Q: An exposed tryptophan sits in a loop of the target, a host attachment protein from Massilia, and a 63-residue minibinder is modelled against it.

The target's sequence is MREKRMQTTWVIAADSSRARIFELEQDTSHLLEIEDMVNPEGRQTEREIEANQQHDVEMFSKQLGHYIDKACVEHRFDALTVIAPPKFLGLIRENLSDQSRRAVQEEIPKDIAWFEGHQIEEYLKARPH

The starting binder is HMKKKELEKLIELLKKIIVMLFDIIEDIHRNGGDSGEAKEIIKILPAILDAVIARLKEVEAQQ

Predicted starting complex, target first:
């Protein structure tokens, strides 16, 4: 079956303090922001995450995983690209259902959720592929 | 033909530079540095890339 013509792809750019969820517009490759989650207690660098493995960061990754899992069951996306610093990327992966994990087409270990949406879009356009 | 190939090479070079710049900015940010000025610089290169892509499309439409 090659029925991927109208595939809905979500791009998730996240770190320990913020998760931004975009729908990738296939014709234009523009990112259309559909959700912006903020974790006020999660303002930590990648090094601080390793040193401070805090309840708030773990709970945020669970909140994000729950959101993604619910959207997966509701068929709101067919594929995921997940962009997050390496440590937080691992936390996201741990908190995804098997069904959601199978939808992940790409993991990009970058800390760019703090960029403007159009800058994330420009990064994705420029990266190899 | 010659012009098309030159534009294609420039596009690939600009893409590599943009990715490298994002890597540098990320590294500055990871180390607690202020990447705000570098972030201003990355506004320029994508605009140049878009302009070169637009020129390539014009050349292709003339073939």
């Amino acid at each position: 079956m090659r029925e991927k013509r109208m595939q809905t792809t979500w791009v998730i750019a996240a770190d320990s303090s913020r998760a931004r969820i975009f729908e990738l517009e296939q014709d234009t490759s523009h990112l259309l922001e559909i959700e912006d989650m903020v974790n006020p207690e999660g303002r930590q660098t990648e090094r601080e995450i390793e040193a401070n493995q805090q309840h708030d960061v773990e709970m945020f990754s669970k909140q994000l995983g729950h959101y993604i899992d619910k959207a997966c069951v509701e068929h709101r996306f067919d594929a995921l690209t997940v962009i997050a610093p390496p440590k937080f990327l691992g936390l996201i992966r741990e908190n995804l259902s098997d069904q959601s994990r199978r939808a992940v087409q790409e993991e990009i270990p970058k800390d760019i959720a703090w960029f403007e949406g159009h800058q994330i879009e420009e990064y994705l356009k420029a990266r190899p592929h | 033909h010659m012009k098309k190939k030159e534009l294609e090479k420039l596009i690939e070079l600009l893409k590599k530079i943009i990715v490298m710049l994002f890597d540098i900015i990320e590294d500055i940010h990871r180390n607690g540095g202020d990447s705000g000025e570098a972030k201003e610089i990355i506004k320029i290169l994508p605009a140049i890339l878009d302009a070169v892509i637009a020129r390539l499309k014009e050349v292709e439409a003339q073939q």

How do they meet?

A: That tryptophan, W114, forms an aromatic patch with F115 and Y123, flanked by charged K110, D111 and E122. The binder's first helix makes most of the contacts, helped by its second. Residues numbered above 100 are the target's, and all mutations are the binder's. Every structure and binding effect here is computed, not measured.

Q: Take the start as the working design. Does V to E at position 19, with R to H at 30, tighten or loosen predicted binding? V19 rests against A126 and R127; R30 has no lasting contact.

A: It loosens greatly, by prediction, with no reliable placement on the target. Glutamate may suit the small nonpolar A126 poorly.

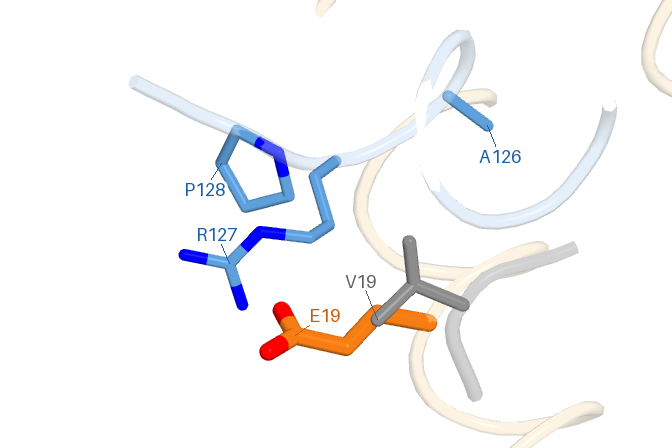
V to E at position 19 near A126 and R127, with the old side chain gray, the new orange and target residues blue. These views use one predicted model apiece and draw its polar contacts as dashes; the text goes by what most predictions agree on, which may be fewer bonds.

Q: Does modelled binding improve with F to R at position 22, S to T at 35, K to E at 39 and L to M at 49? F22 contacts F115, Q119 and Y123; K39 meets W114, which S35 grazes.

A: No, predicted binding declines sharply, and the pose is uncertain. A charge amid aromatic rings is one plausible cause.

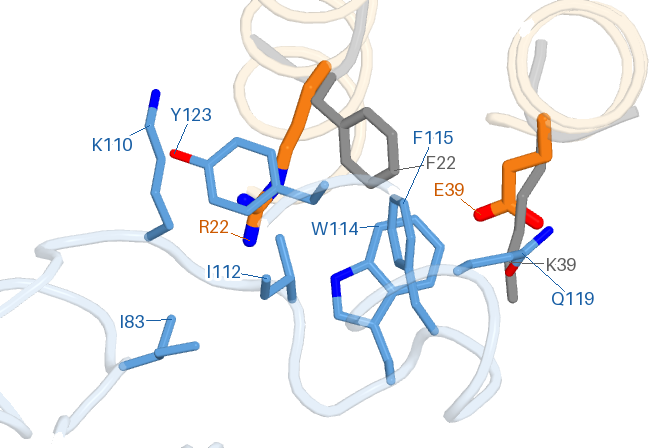
F to R at position 22 and K to E at 39, overlaid on the earlier pose near W114 and Y123.

Q: Would you keep F to E at position 22, R to Y at 30, N to K at 31 and P to A at 46? Besides F22, only P46 has a steady partner, E122.

A: Drop it; modelled binding suffers badly, and no clear complex emerges. Burying a carboxylate against F115 is probably costly.

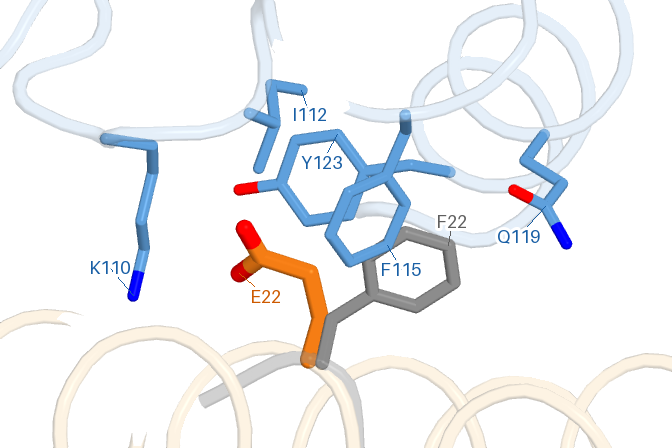
F to E at position 22, overlaid on the earlier pose near F115 and Y123.

Q: Is D to M at position 23, I to L at 25, R to Y at 30 and K to R at 39 worth synthesizing? D23 forms a salt bridge with K110, and I25 lies against W114 and F115.

A: No, it is predicted to bind far worse, without a settled pose. Losing the salt bridge may contribute.

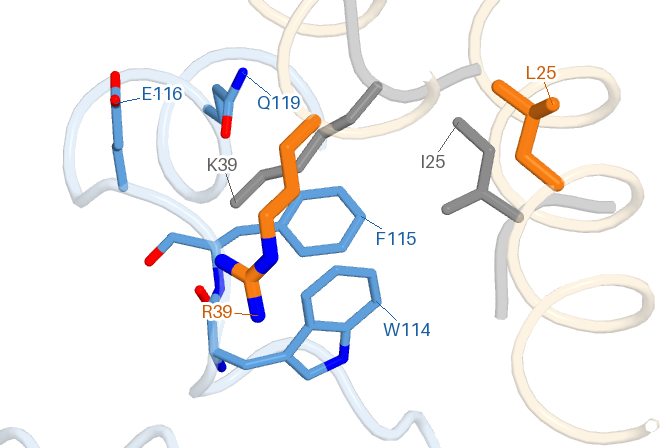
K to R at position 39 and I to L at 25, overlaid on the earlier pose near W114 and F115.

Q: Which is predicted to bind more tightly, the working design or K to I at position 15 with K to R at 39? These lysines touch A126 and W114 respectively.

A: The working design, by a wide computed margin. The variant cannot be placed reliably, so contacts offer no explanation.

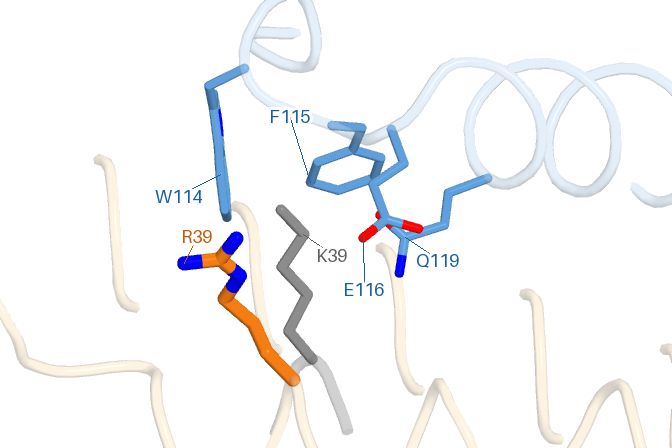
K to R at position 39, near W114 and F115.

Q: Does E to R at position 26, S to W at 35, K to I at 39 and K to T at 43 match, exceed or trail the working design? E26 pairs with K110 and hydrogen-bonds to D111's backbone.

A: It trails far behind in the prediction, its position unresolved. Arginine may repel K110.

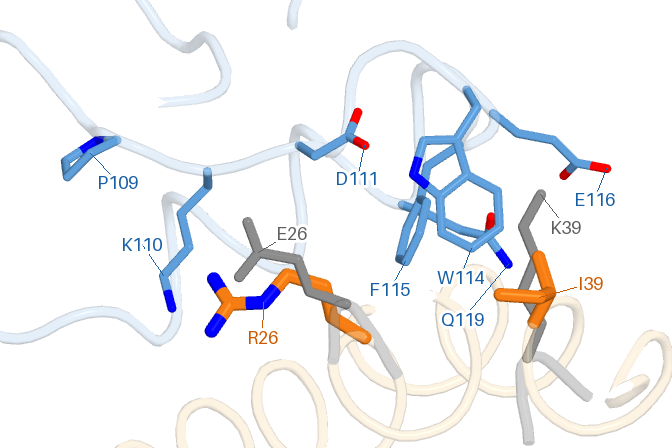
E to R at position 26 and K to I at 39, overlaid on the earlier pose near K110 and W114.

Q: Is predicted binding tighter or looser with H to D at position 29 and K to Y at 39? Both original residues lean on W114.

A: Much looser, as modelled, with no dependable pose. The mutations may disturb packing around the tryptophan.

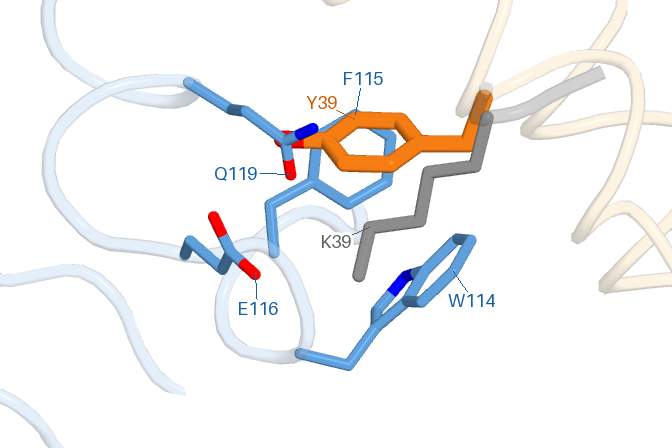
K to Y at position 39, overlaid on the earlier pose near W114.

Q: Does F to L at position 22, S to T at 35, I to A at 42 and P to R at 46 improve computed binding? F22 covers the aromatic patch, I42 brushes F115 and Q119, and P46 meets E122.

A: No, predicted binding declines, and the placement is doubtful. No single mutation can be blamed.

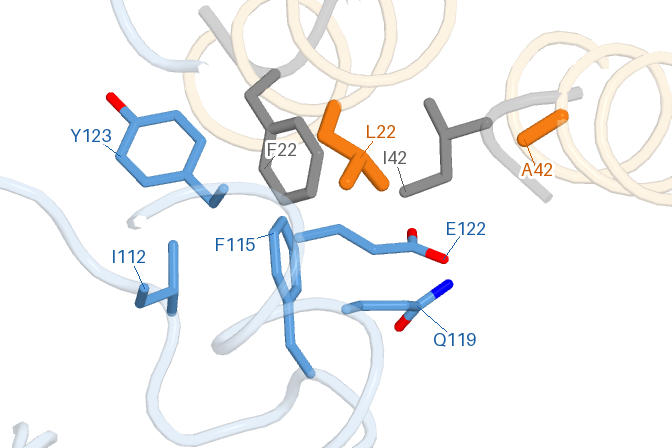
F to L at position 22 and I to A at 42, near F115 and Q119.

Q: Keep or drop I to H at position 25 with H to L at 29? Both originals contact W114, and I25 also reaches F115.

A: Drop it; expected binding suffers greatly, with no convincing pose. Histidine may be too polar for position 25.

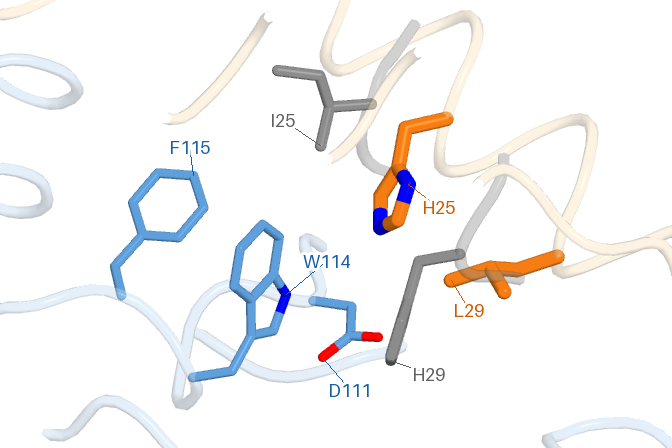
I to H at position 25 and H to L at 29, near W114 and F115.

Q: Is E to A at position 26 with R to V at 30 worth making? E26 holds K110 and D111, while R30 has no regular partner.

A: Likely yes: predicted binding is far better, and this becomes the working design. A26 only skims the tryptophan's loop, but V30 rests on D111. D23 trades its K110 salt bridge for packing there and a hydrogen bond to Y123, and F22 reaches E122. Smaller side chains may let the helix settle better, though neither mutation is tested alone.

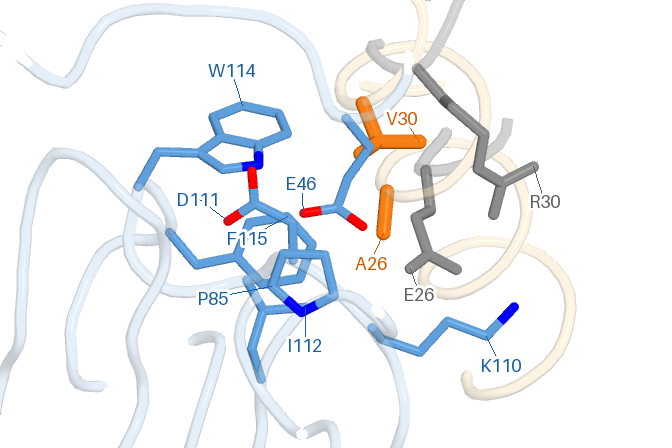
E to A at position 26 and R to V at 30, near K110, D111 and W114.

Q: Which is expected to bind more tightly, this working design or I to M at position 25 with A to E at 26? I25 contacts W114 and F115, which A26 grazes.

A: The working design is strongly favored in the prediction. M25 keeps both aromatic contacts and E26 regains its old ones, but D23 loses its Y123 hydrogen bond and D27 its K110 salt bridge. That rearrangement may be the cost.

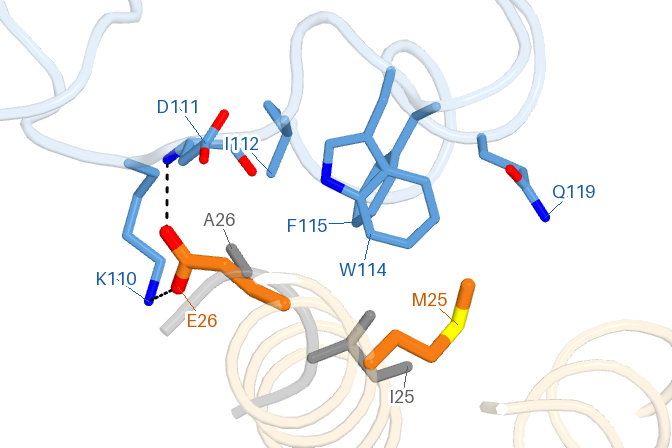
A to E at position 26 and I to M at 25, near K110 and W114.

Q: How does K to G at position 15 with V to S at 19 measure up? Both originals touch A126, and V19 also R127.

A: It falls far short in modelled binding and lacks a definite pose. Both mutations remove nonpolar surface, and glycine may loosen the helix.

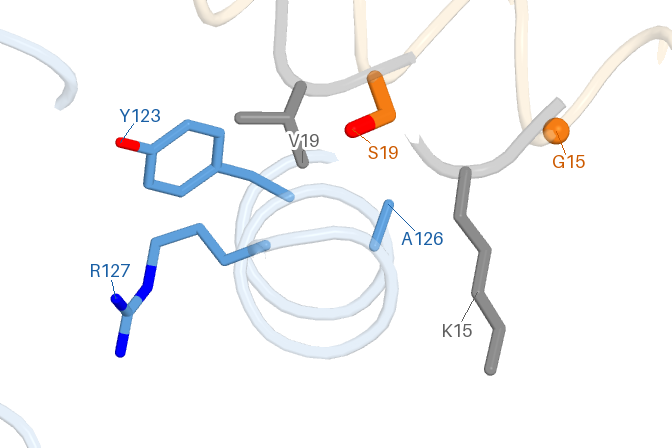
V to S at position 19 and K to G at 15, near A126 and R127.

Q: Does A to E at position 26 with L to K at 56 tighten or loosen modelled binding? A26 skims the loop; L56 has no steady target contact.

A: It is predicted to loosen greatly. K56 finds no partner, E26 returns to K110 and D111, and the D23 bond to Y123 and F22 contact with E122 vanish. In this setting, glutamate seems to undo the earlier fit.

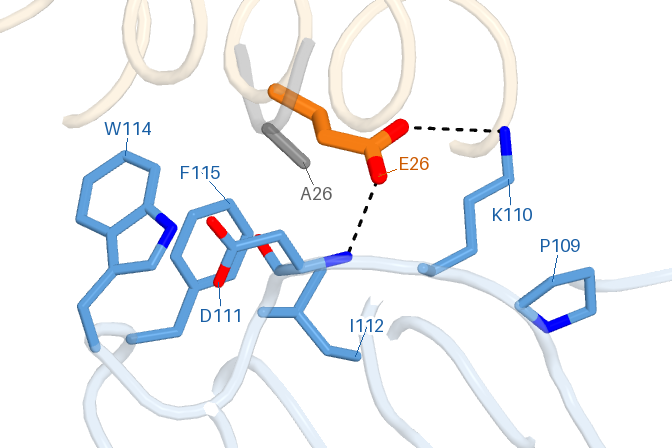
A to E at position 26, near K110 and D111.

Q: Is V to N at position 30 with P to Y at 46 an improvement? V30 touches D111, and P46 touches E122.

A: No, computed binding drops steeply, leaving the pose unclear. Tyrosine may crowd the target's helix, or valine's packing may be missed.

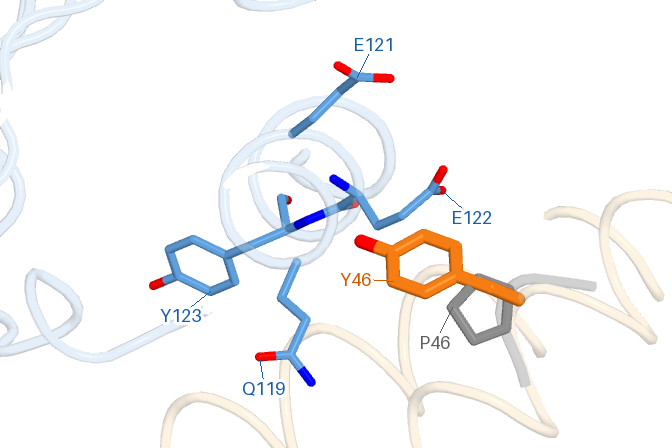
P to Y at position 46, overlaid on the earlier pose near Q119 and E122.

Q: Would you keep D to F at position 23, I to L at 25, H to W at 29 and N to D at 31? D23 meets K110 and Y123; I25 and H29 meet W114.

A: Drop it; predicted binding suffers heavily, with no trustworthy placement. Phenylalanine cannot make aspartate's hydrogen bond, and the larger rings may not fit.

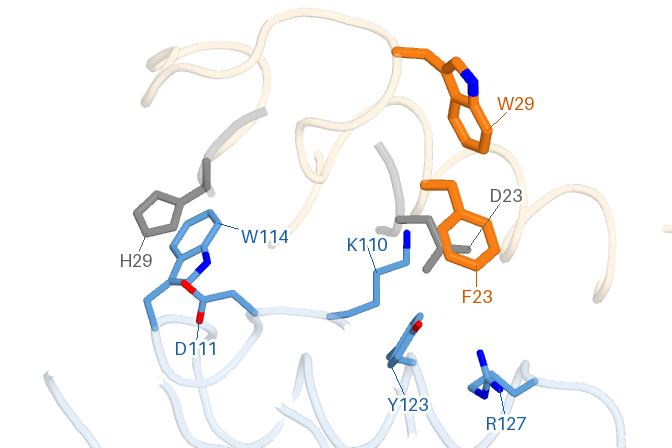
D to F at position 23 and H to W at 29, overlaid on the earlier pose near W114 and Y123.

Q: Is V to L at position 19 with D to E at 23 worth synthesizing? V19 contacts A126 and R127, and D23 bonds to Y123.

A: No, it is expected to bind far worse, and no firm pose appears. Both mutations preserve chemistry but add length, so space may be tight.

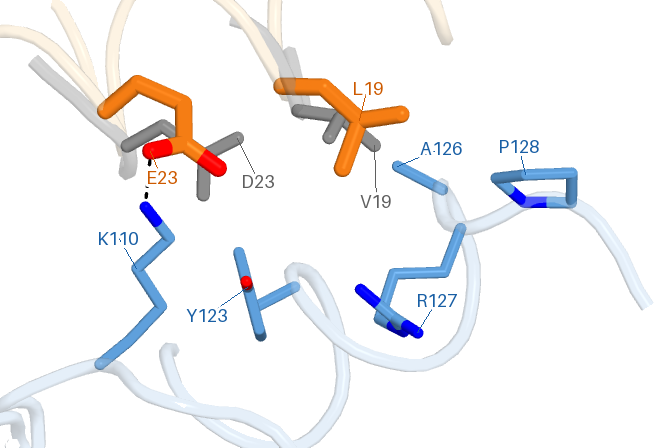
V to L at position 19 and D to E at 23, near Y123 and A126.

Q: Which has tighter computed binding, the working design or K to H at position 15 with F to H at 22? K15 touches A126; F22 spans F115, Q119, E122 and Y123.

A: The working design, by far, as predicted. The variant's placement is uncertain; a polar ring probably suits the aromatic patch poorly.

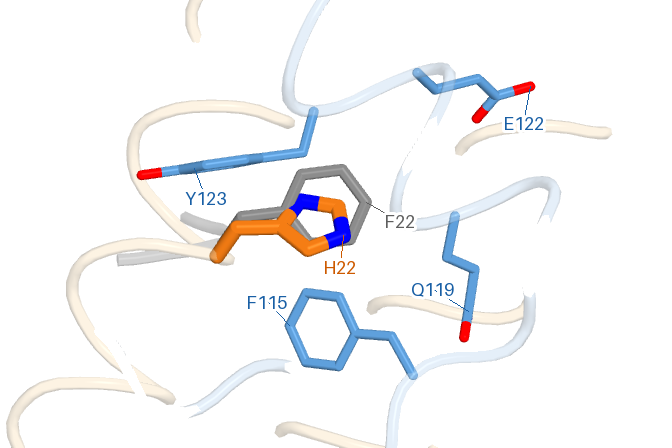
F to H at position 22, near F115 and Y123.

Q: Does L to K at position 7, F to V at 22, A to E at 26 and V to I at 30 match, exceed or trail the working design? L7 has no steady partner, F22 covers the aromatic patch, A26 skims the loop and V30 meets D111.

A: It exceeds it in predicted binding and becomes the working design. The binder shifts: V22 keeps F115 and Y123, while on the second helix I42 gains W114 and L49 gains Q119. E26 recovers K110 and D111, I30 only brushes D111, and D23 leaves Y123 to pair with K110 as D27 lets go. Smaller valine may let the second helix approach, offsetting a glutamate that earlier accompanied losses, but no mutation is isolated.

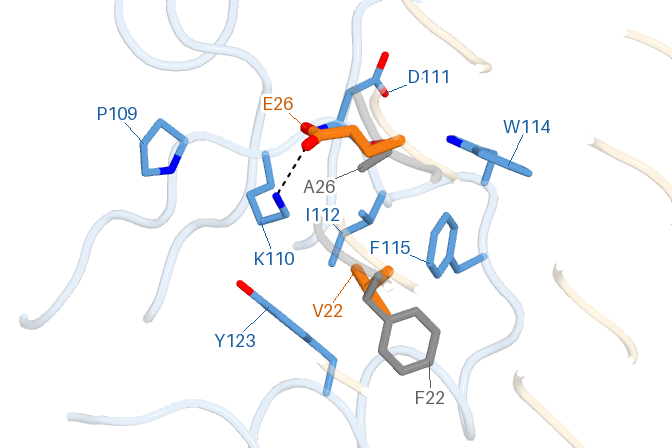
F to V at position 22 and A to E at 26, near K110, F115 and Y123.

Q: Is modelled binding tighter or looser with I to M at position 25 and P to N at 46? I25 lies on W114 and F115; P46 now just grazes Q119.

A: Tighter, by prediction, so both are kept. M25 holds the same rings, and N46 hydrogen-bonds to Q119. That bond may help, as may removing proline from a helix, though methionine's share is unknown.

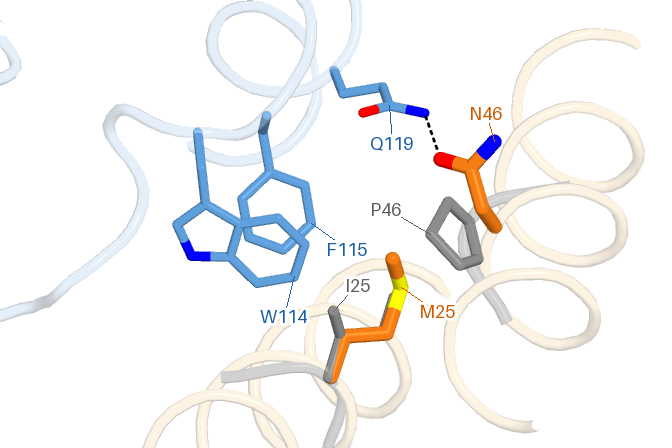
I to M at position 25 and P to N at 46, near W114, F115 and Q119.

Q: Which design is best overall?

A: This last one, with a confidently modelled interface and far better predicted binding than the start. It carries K7, V22, M25, I30 and N46, and its sequence is HMKKKEKEKLIELLKKIIVMLVDIMEDIHINGGDSGEAKEIIKILNAILDAVIARLKEVEAQQ

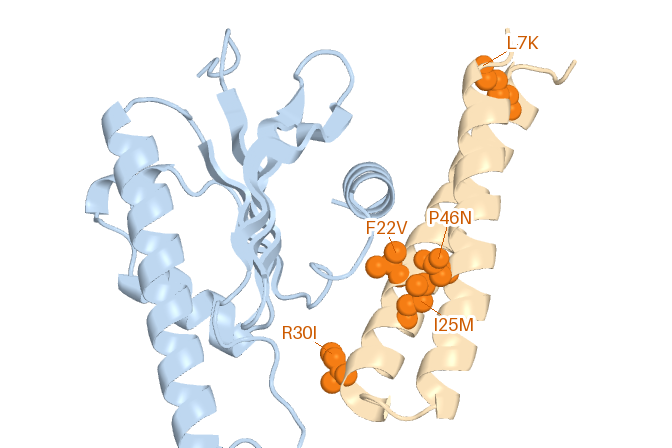
The final complex, with the target pale blue, the binder pale orange and side chains changed from the start as orange spheres.

Q: What does this target want from a binder?

A: The predictions favor nonpolar side chains at 22, 25, 42 and 49 over the aromatic patch, with H29 beside W114, and K15, I18 and a compact V19 against A126. Around these, they favor acidic D23 and E26 facing K110, hydrogen bonds from N46 and D50 to Q119, and K57 pairing with E122. Position 26 depends on its surroundings: alanine does well alongside F22 and V30, glutamate in the shifted pose.

They disfavor charged or polar residues at 22 and 25, a positive charge at 26, longer side chains at 19 and 23, bulky ones at 46, and replacing K39. Each warning is tentative, because these mutations all come in combinations.